# Shaping a nanobody against Blautia TnpV

The nanobody covers a largely helical surface of TnpV, a protein from Blautia. This surface mixes aromatic and aliphatic side chains with charged ones and includes a short loop near the N-terminus.

Target: MEEEKKKCYYRSMGNKRGFERAAGLEADRRLMESYYPRRAGLLKALVTDECDRLEYEGSFIYDEYPDRRNIERICREISSQAREYPELQAMEKKEEGEAELLDEFIGALFCQEIHQRRCMRKLLR

Starting nanobody: QVQLVESGGGLVQAGGSLRLSCAASGRPHREIVQGWFRQAPGKEREFVAAIYMAPQMEYYADSVKGRFTISRDNAKNTVYLQMNSLKPEDTAVYYCAARNMSAKEMEKQIFRYWGQGTQVTVSS

This is the structural model for those sequences.
Amino acid sequence: MEEEKKKCYYRSMGNKRGFERAAGLEADRRLMESYYPRRAGLLKALVTDECDRLEYEGSFIYDEYPDRRNIERICREISSQAREYPELQAMEKKEEGEAELLDEFIGALFCQEIHQRRCMRKLLR
Amino acid sequence: QVQLVESGGGLVQAGGSLRLSCAASGRPHREIVQGWFRQAPGKEREFVAAIYMAPQMEYYADSVKGRFTISRDNAKNTVYLQMNSLKPEDTAVYYCAARNMSAKEMEKQIFRYWGQGTQVTVSS
Repeated sequence: MEEEKKKCYYRSMGNKRGFERAAGLEADRRLMESYYPRRAGLLKALVTDECDRLEYEGSFIYDEYPDRRNIERICREISSQAREYPELQAMEKKEEGEAELLDEFIGALFCQEIHQRRCMRKLLR
Repeated sequence: QVQLVESGGGLVQAGGSLRLSCAASGRPHREIVQGWFRQAPGKEREFVAAIYMAPQMEYYADSVKGRFTISRDNAKNTVYLQMNSLKPEDTAVYYCAARNMSAKEMEKQIFRYWGQGTQVTVSS
């Protein structure tokens, strides 16, 4: 059964190695994310949810040169959502530095997530 | 645990159309890939179509390319199979399948979860 499912996939899909690699890499990435500290895991979930809403034909996340203004807009939306969670409010600036850390972390996680999706897309082509 | 529920099967004349739906429930519900397989009486289960979720990419068996379209609605957590220009040869039980969690790299099956199946019958 496993061997025949593999033969069926390979014959029908055309890019079996890319498909297998992408699925395996995504599975391993999800395993690593399960090890995230609690607050990092929460932020990652918020970033992932927003990127899922951006997963459609013509989305800017797949532009050759995504517009920085779009990236900044999405990060602001994620930051607004994050501020509703008590766990993340400790990262919010009561003075100048704290809010900056939350926003910087969101920006890094968002850019890493879209980079990952762009890489996987190349494997799946 | 993930539960997959198919719907939309039935009887249709050759040349007709049907849309199958596969609703996924359970936690976590984010699938890496979802797909459709079919099995006619006395035959082996065969691949029909799959959708990789992020990035979104679609795959089809040669026998259905141009006639079937796989798609998804993330808001409803549902994957669809639009089947057009149906032929008697498309008659089968159609199964939804998915993979949504990391398995050890030694696991050989891409699809871990399967629905109960929905019957599609195409008359001449």

Residues are numbered sequentially along each chain, without an antibody scheme. However believable they look, all structures and binding effects here are computed, not measured. Each variant is built from, and compared with, the best design so far, called the parent. Changes always refer to the binder.

## Variant 1

Problem: What do R30V in CDR1 and S102P in CDR3 do?

Solution: The variant ranks worse, so the parent stays. Binder Arg30 forms a salt bridge with target Asp52, though it also lies near the like charges of target Arg30 and Arg117. Valine cannot make that bridge, and proline may constrain CDR3. No reliable pose emerges, so either could be responsible.

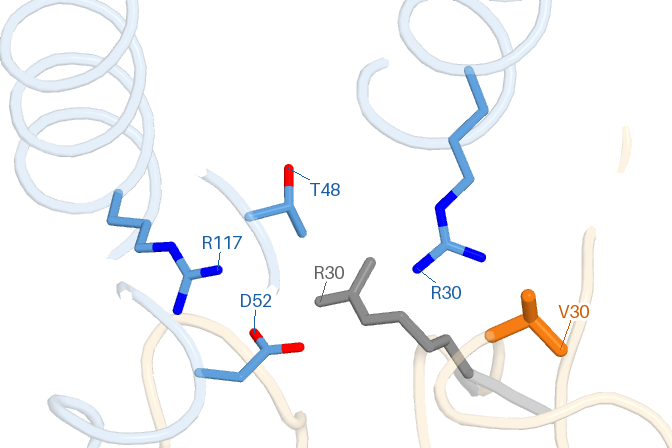
R30V is shown with the old side chain gray, the new one orange, and target Arg30, Asp52 and Arg117 blue. The close-ups each come from a single predicted structure, whose polar contacts are dashed; the text goes by what most predictions agree on, which may be fewer bonds.

## Variant 2

Problem: How do R30N and I32R, both in CDR1, fare?

Solution: The pair is predicted to be severely damaging, and the binder's placement becomes uncertain. Binder Ile32 rests against target Ala23, Glu26, Ala27 and Arg30. A long cation probably suits this small helical patch poorly, while asparagine gives up the charge that pairs with target Asp52.

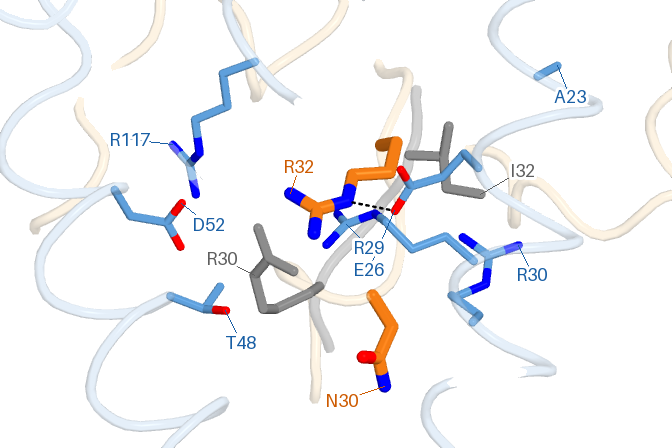
I32R and R30N appear with target Ala23, Glu26, Arg30 and Asp52.

## Variant 3

Problem: What follows from P55L in CDR2 with Q109E in CDR3?

Solution: The combination is computed to be unfavorable, with no dependable pose. Binder Pro55 nestles among target Tyr62, Arg117, Met120, Arg121 and Leu124, whereas binder Gln109 has no consistent contact. Losing proline's compact ring is therefore the likelier cause.

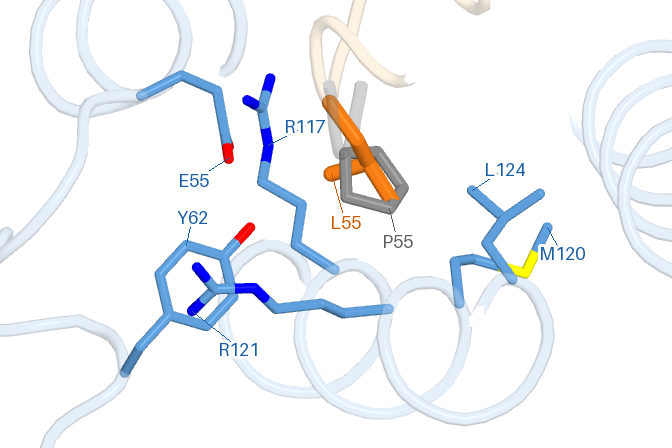
P55L is drawn with target Tyr62, Arg117, Met120 and Leu124.

## Variant 4

Problem: What happens with R30K and I32K in CDR1 plus I110L in CDR3?

Solution: This variant ranks worse and cannot be placed reliably. Lysine preserves the charge at binder position 30 but adds one where Ile32 meets the target's alanines. Leucine also reshapes a side chain touching target Phe19. The charge at 32 is a plausible, unproven culprit.

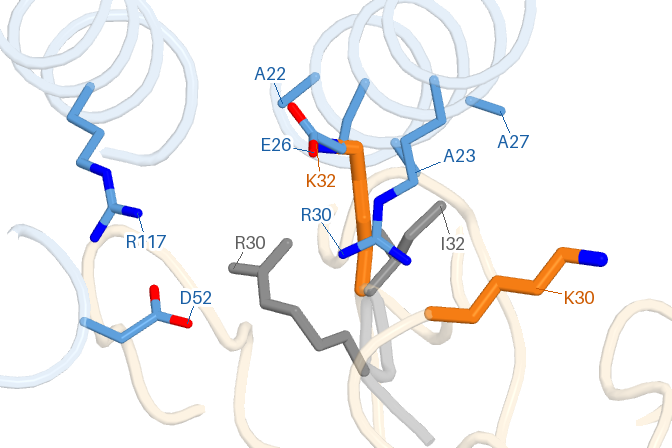
R30K and I32K, overlaid on the parent's pose, appear with target Ala23, Ala27, Arg30 and Asp52.

## Variant 5

Problem: How does R30K fare alongside Y52F and M57Y in CDR2?

Solution: The set is predicted to be advantageous and becomes the parent. Binder Lys30 forms salt bridges with target Asp49 and Asp52. Binder Phe52 gives up tyrosine's hydrogen bond to the target Ala22 backbone, but keeps Phe19, Ala22, Ala23 and Leu124 and adds Met120, suggesting that this hydrophobic pocket needs no hydroxyl. Binder Tyr57 meets target Leu124 and Arg125 as methionine did, while binder Pro55 loses target Tyr62. No change can be credited alone.

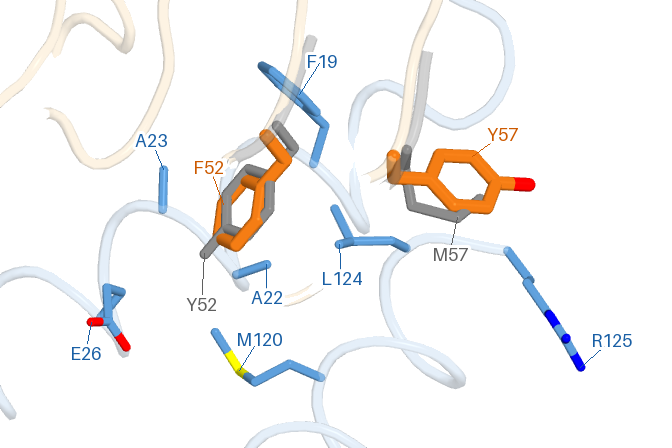
Y52F and M57Y are shown with target Phe19, Ala22, Met120, Leu124 and Arg125.

## Variant 6

Problem: What do F52M in CDR2 and M101S and I110F in CDR3 do?

Solution: They are computed to be unfavorable, and the binder adopts a different pose. Binder Met52 has no consistent contact, and Ser101 meets target Ala45. Binder position 110 leaves target Tyr10, Phe19 and Glu20 for Arg38 and Leu42. Removing one ring and adding another may spoil the original fit.

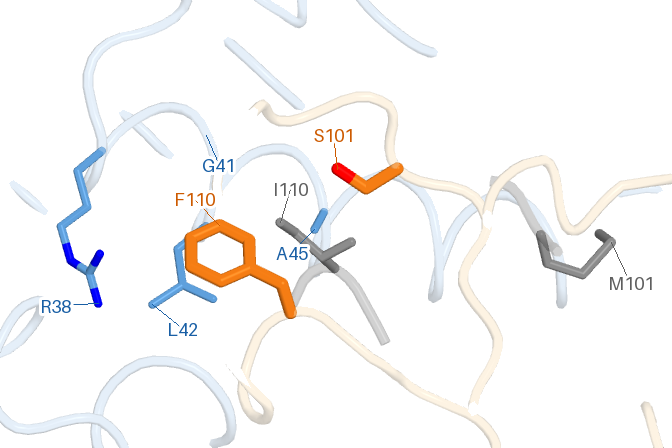
I110F and M101S appear with target Arg38, Leu42 and Ala45, the parent overlaid on the new pose.

## Variant 7

Problem: How does P55L fare with S102L and F111Y in CDR3?

Solution: The variant ranks far worse, and its pose is unresolved. Leucine again replaces the proline lying against target Met120, Arg121 and Leu124. The other changes enlarge a residue grazing target Ala27 and add a hydroxyl to a ring touching target Met13. Any could contribute.

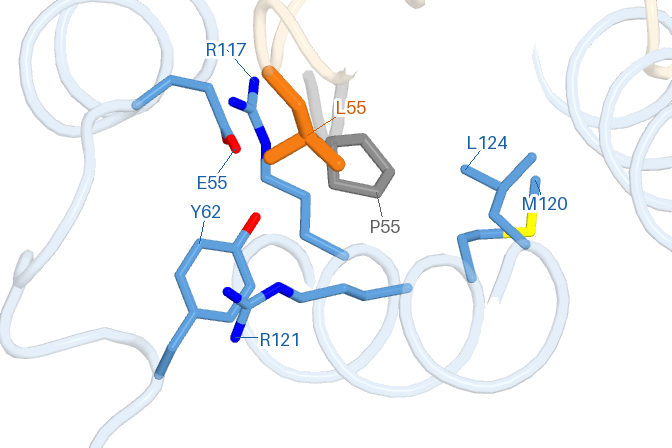
P55L, overlaid on the parent's pose, appears with target Met120, Arg121 and Leu124.

## Variant 8

Problem: What follows from F52G, P55D and F111L?

Solution: The predicted damage is large, and no trustworthy pose remains. Glycine would empty the pocket between target Phe19 and Leu124, aspartate brings charge beside target Met120, and leucine removes the ring against target Met13. Lost hydrophobic packing is a reasonable inference.

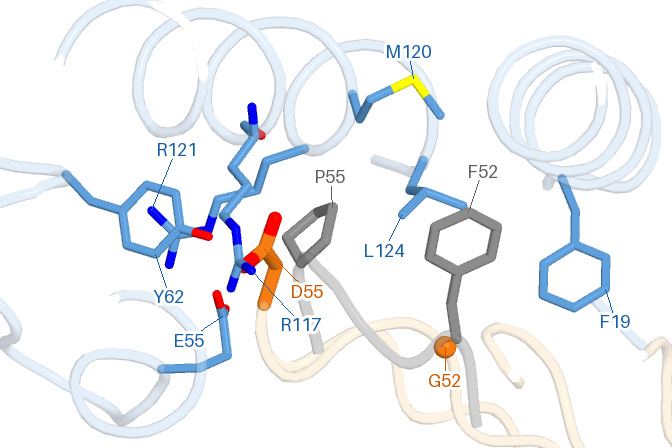
P55D and F52G, overlaid on the parent's pose, appear with target Phe19, Met120 and Leu124.

## Variant 9

Problem: What is the effect of I32G in CDR1 with S102R in CDR3?

Solution: It is computed to be unfavorable. Binder Gly32 only brushes target Glu26, where isoleucine also covered Ala23, Ala27 and Arg30, and binder Arg102 finds no lasting partner. Binder Tyr59 gains packing with target Leu124, but the Lys30 bridge to target Asp52 and the Phe52 contact with target Phe19 disappear. Ile32 may help seat those other binder residues.

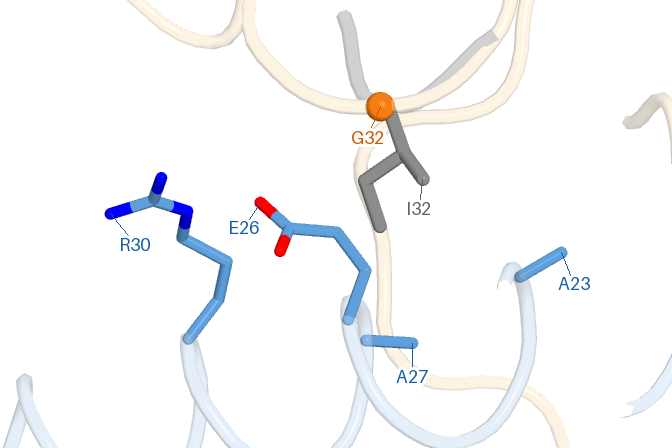
I32G is drawn with target Ala23, Glu26, Ala27 and Arg30.

## Variant 10

Problem: How does P55D fare with A103S in CDR3?

Solution: The pair ranks far worse, with no credible pose. Binder Ala103 has no regular contact, so suspicion falls on position 55. Despite the target's nearby arginines, a carboxylate seems a poor substitute for a ring lying against target Met120 and Leu124.

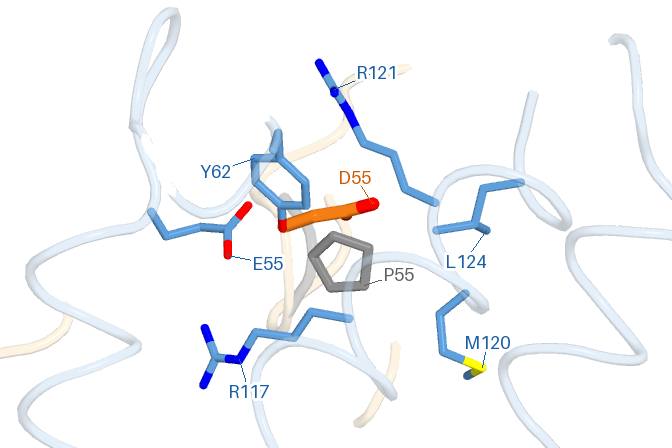
P55D, overlaid on the parent's pose, appears with target Arg117, Met120, Arg121 and Leu124.

## Variant 11

Problem: What do E31N in CDR1 and Y59M in CDR2 do?

Solution: They are computed to be favorable and are carried forward. Binder Met59 loses tyrosine's hydrogen bond to the target Leu124 backbone, keeps Phe19, and reaches the loop at Met13, Gly14 and Asn15. A flexible chain may follow this loop better than a ring. Binder Phe37 also gains target Tyr10, and binder Tyr57 gains target Phe19. Position 31 only skims target Arg30 before and after, though losing its charge could matter.

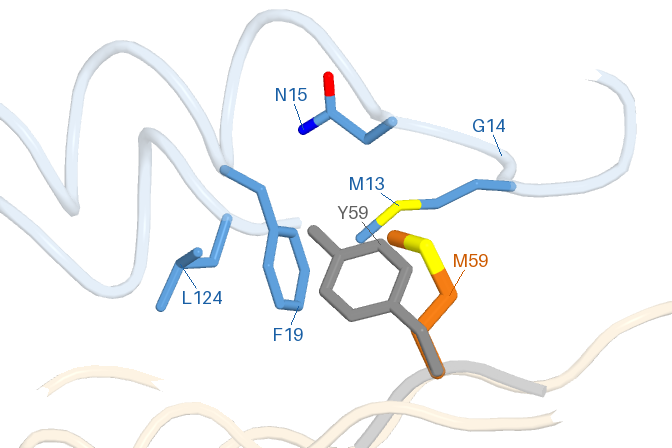
Y59M is shown with target Met13, Gly14, Asn15 and Phe19.

## Variant 12

Problem: What happens with F52R and P55L together in CDR2?

Solution: They are predicted to be severely damaging, leaving the pose in doubt. Both original residues touch target Met120 and Leu124. Arginine would bring charge into a hydrophobic pocket just as leucine alters the neighboring fit.

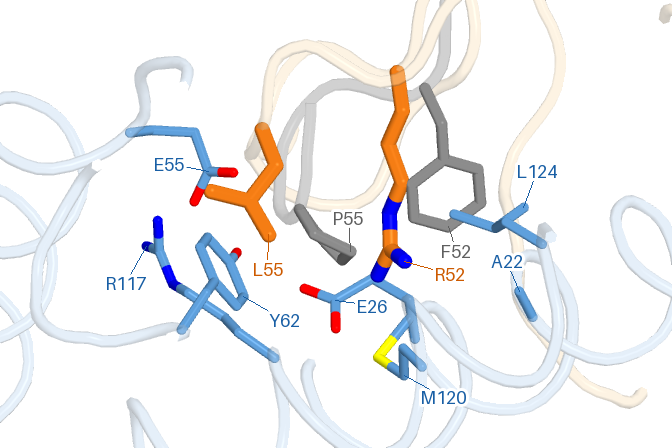
F52R and P55L, overlaid on the parent's pose, appear with target Ala22, Met120 and Leu124.

## Variant 13

Problem: How does N31I fare with A54S, P55I and Y57G in CDR2?

Solution: The variant ranks far worse, and the pose shifts. Binder Ser54 gains a hydrogen bond to target Glu26, but Ile55 retains only target Met120, Gly57 just grazes target Leu124, and Ile31 has no stable contact. Binder Lys30 and Arg45 lose their links to target Arg30 and Tyr9, respectively. The new bond apparently cannot repay the lost packing.

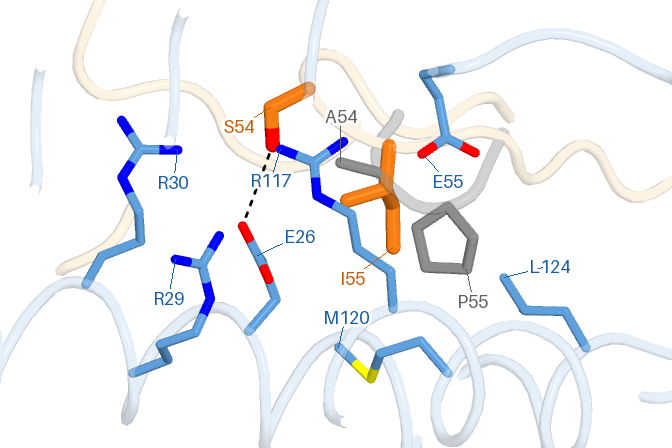
P55I and A54S are drawn with target Glu26, Arg117, Met120 and Leu124.

## Variant 14

Problem: What follows from F52Y, P55L and M59L, all in CDR2?

Solution: The set is computed to be strongly unfavorable, with no reliable placement. Tyrosine at binder position 52 is compatible with the starting pose, so it is the weaker suspect. More likely, leucine fits poorly at 55 against the target's C-terminal helix, or at 59 against its Met13 loop.

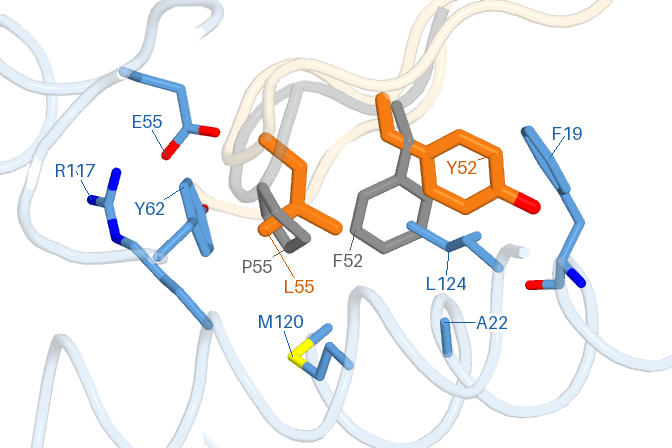
F52Y and P55L, overlaid on the parent's pose, appear with target Phe19, Ala22, Met120 and Leu124.

## Variant 15

Problem: What do S102D, A103L and K108A do in CDR3?

Solution: They rank far worse, and the pose cannot be settled. The original residues only brush target Ala27, Leu31 and Glu20, so the contacts do not explain the loss. A change in CDR3's shape is one possibility.

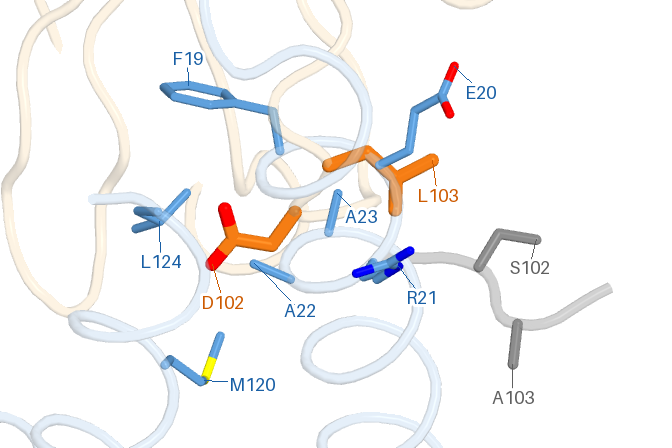
A103L and S102D, overlaid on the parent's pose, appear with target Phe19, Glu20 and Ala23.

## Variant 16

Problem: How do N31I and V33I in CDR1, Y57S in CDR2 and M101D in CDR3 fare?

Solution: Together they are predicted to be advantageous, giving a new parent. Binder Asp101 adds a salt bridge to target Arg30, which methionine merely touched. The larger binder Ile33 reaches target Ala23 as well as Phe19. Both are plausible gains, though neither is isolated.

Binder Ser57 keeps target Phe19 and Leu124 but loses Arg125, and position 31 stays peripheral. The backbone hydrogen bond with target Arg30 passes from binder Lys30 to His29, and binder Phe37 loses target Tyr9 and Tyr10.

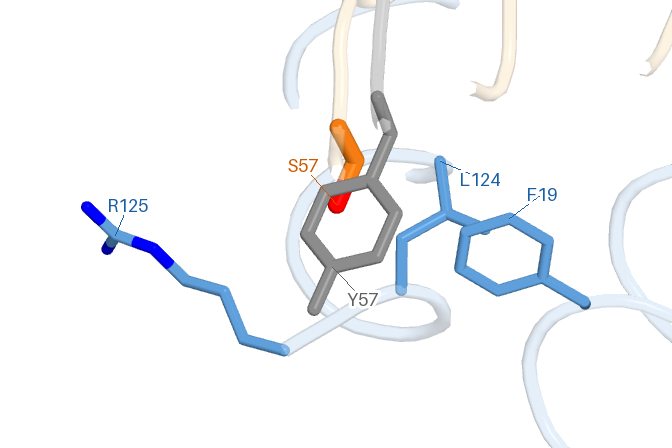
Y57S is shown with target Phe19, Leu124 and Arg125.

## Variant 17

Problem: What is the effect of I51D and S57Y in CDR2 with S102T in CDR3?

Solution: The variant ranks worse. Binder Tyr57 regains target Arg125, and Lys30 bridges to target Asp52, but binder His29 loses its hydrogen bond. Neither Asp51 nor Thr102 keeps its predecessor's faint contact. Since earlier parents carry Tyr57, the charge at 51 is more suspect, perhaps because it disturbs the nanobody's own packing.

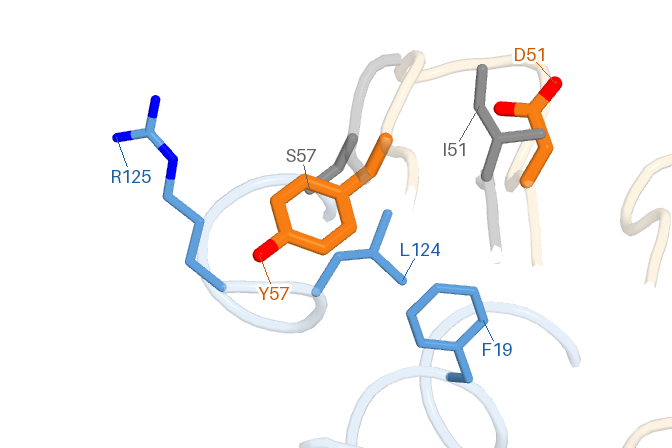
S57Y and I51D appear with target Phe19, Leu124 and Arg125.

## Variant 18

Problem: What do S57V and M59Q do in CDR2?

Solution: The pair is computed to be favorable and is kept. Binder Gln59 touches target Met13, Asn15 and Phe19, losing Lys16, and its amide forms hydrogen bonds with the Gly14 and Asn15 backbone, which methionine's side chain does not. Binder Val57 keeps target Leu124 and trades Phe19 for Arg125. In the framework, Phe37 regains target Tyr9 and Tyr10, and Phe47 pairs backbone to backbone with Tyr9. The gain may be shared among these contacts.

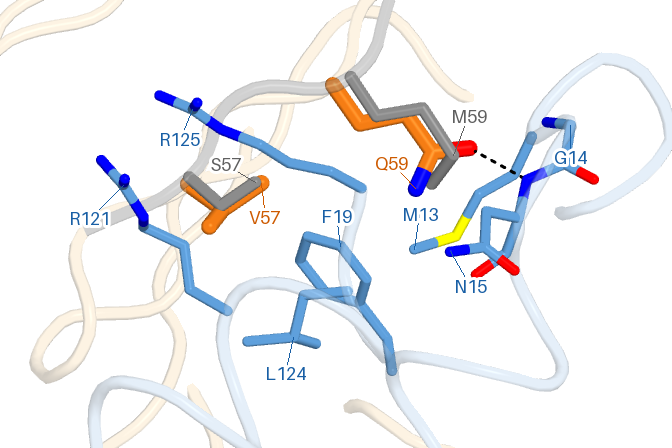
M59Q and S57V are drawn with target Met13, Gly14, Asn15, Leu124 and Arg125.

## What this target wants

Variant 18 is the best design, ranking far better than the start, with a confidently predicted interface. It carries R30K, E31I, V33I, Y52F, M57V, Y59Q and M101D.

Final nanobody: QVQLVESGGGLVQAGGSLRLSCAASGRPHKIIIQGWFRQAPGKEREFVAAIFMAPQVEQYADSVKGRFTISRDNAKNTVYLQMNSLKPEDTAVYYCAARNDSAKEMEKQIFRYWGQGTQVTVSS

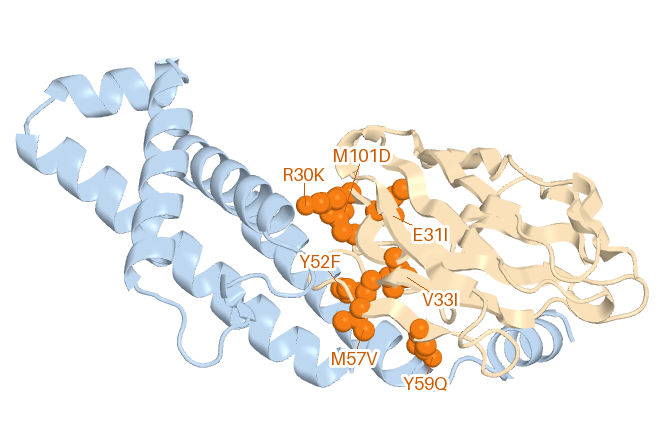
The final complex shows the target in pale blue, the binder in pale orange and the changed side chains as orange spheres.

The predictions favor a hydrophobic center: binder Phe52 between target Phe19 and Leu124, Pro55 against the C-terminal helix, and isoleucines at 32 and 33 against the helix bearing Phe19 and Ala23. Around it, they favor glutamine at binder 59 for the target's loop backbone and aspartate at 101 for target Arg30. Binder position 57 accepts varied side chains. Binder Phe37, Phe47, Ile110 and Phe111 cover the target's Tyr9 to Met13 stretch. Binder Lys30 is retained, but its salt bridges are absent from the final interface.

The predictions disfavor replacing binder Pro55, removing the aromatic ring at 52, and putting charge or glycine at 32. Every variant altering binder Ser102 also ranks worse, for unclear reasons. Because changes always come in groups, each preference remains an inference.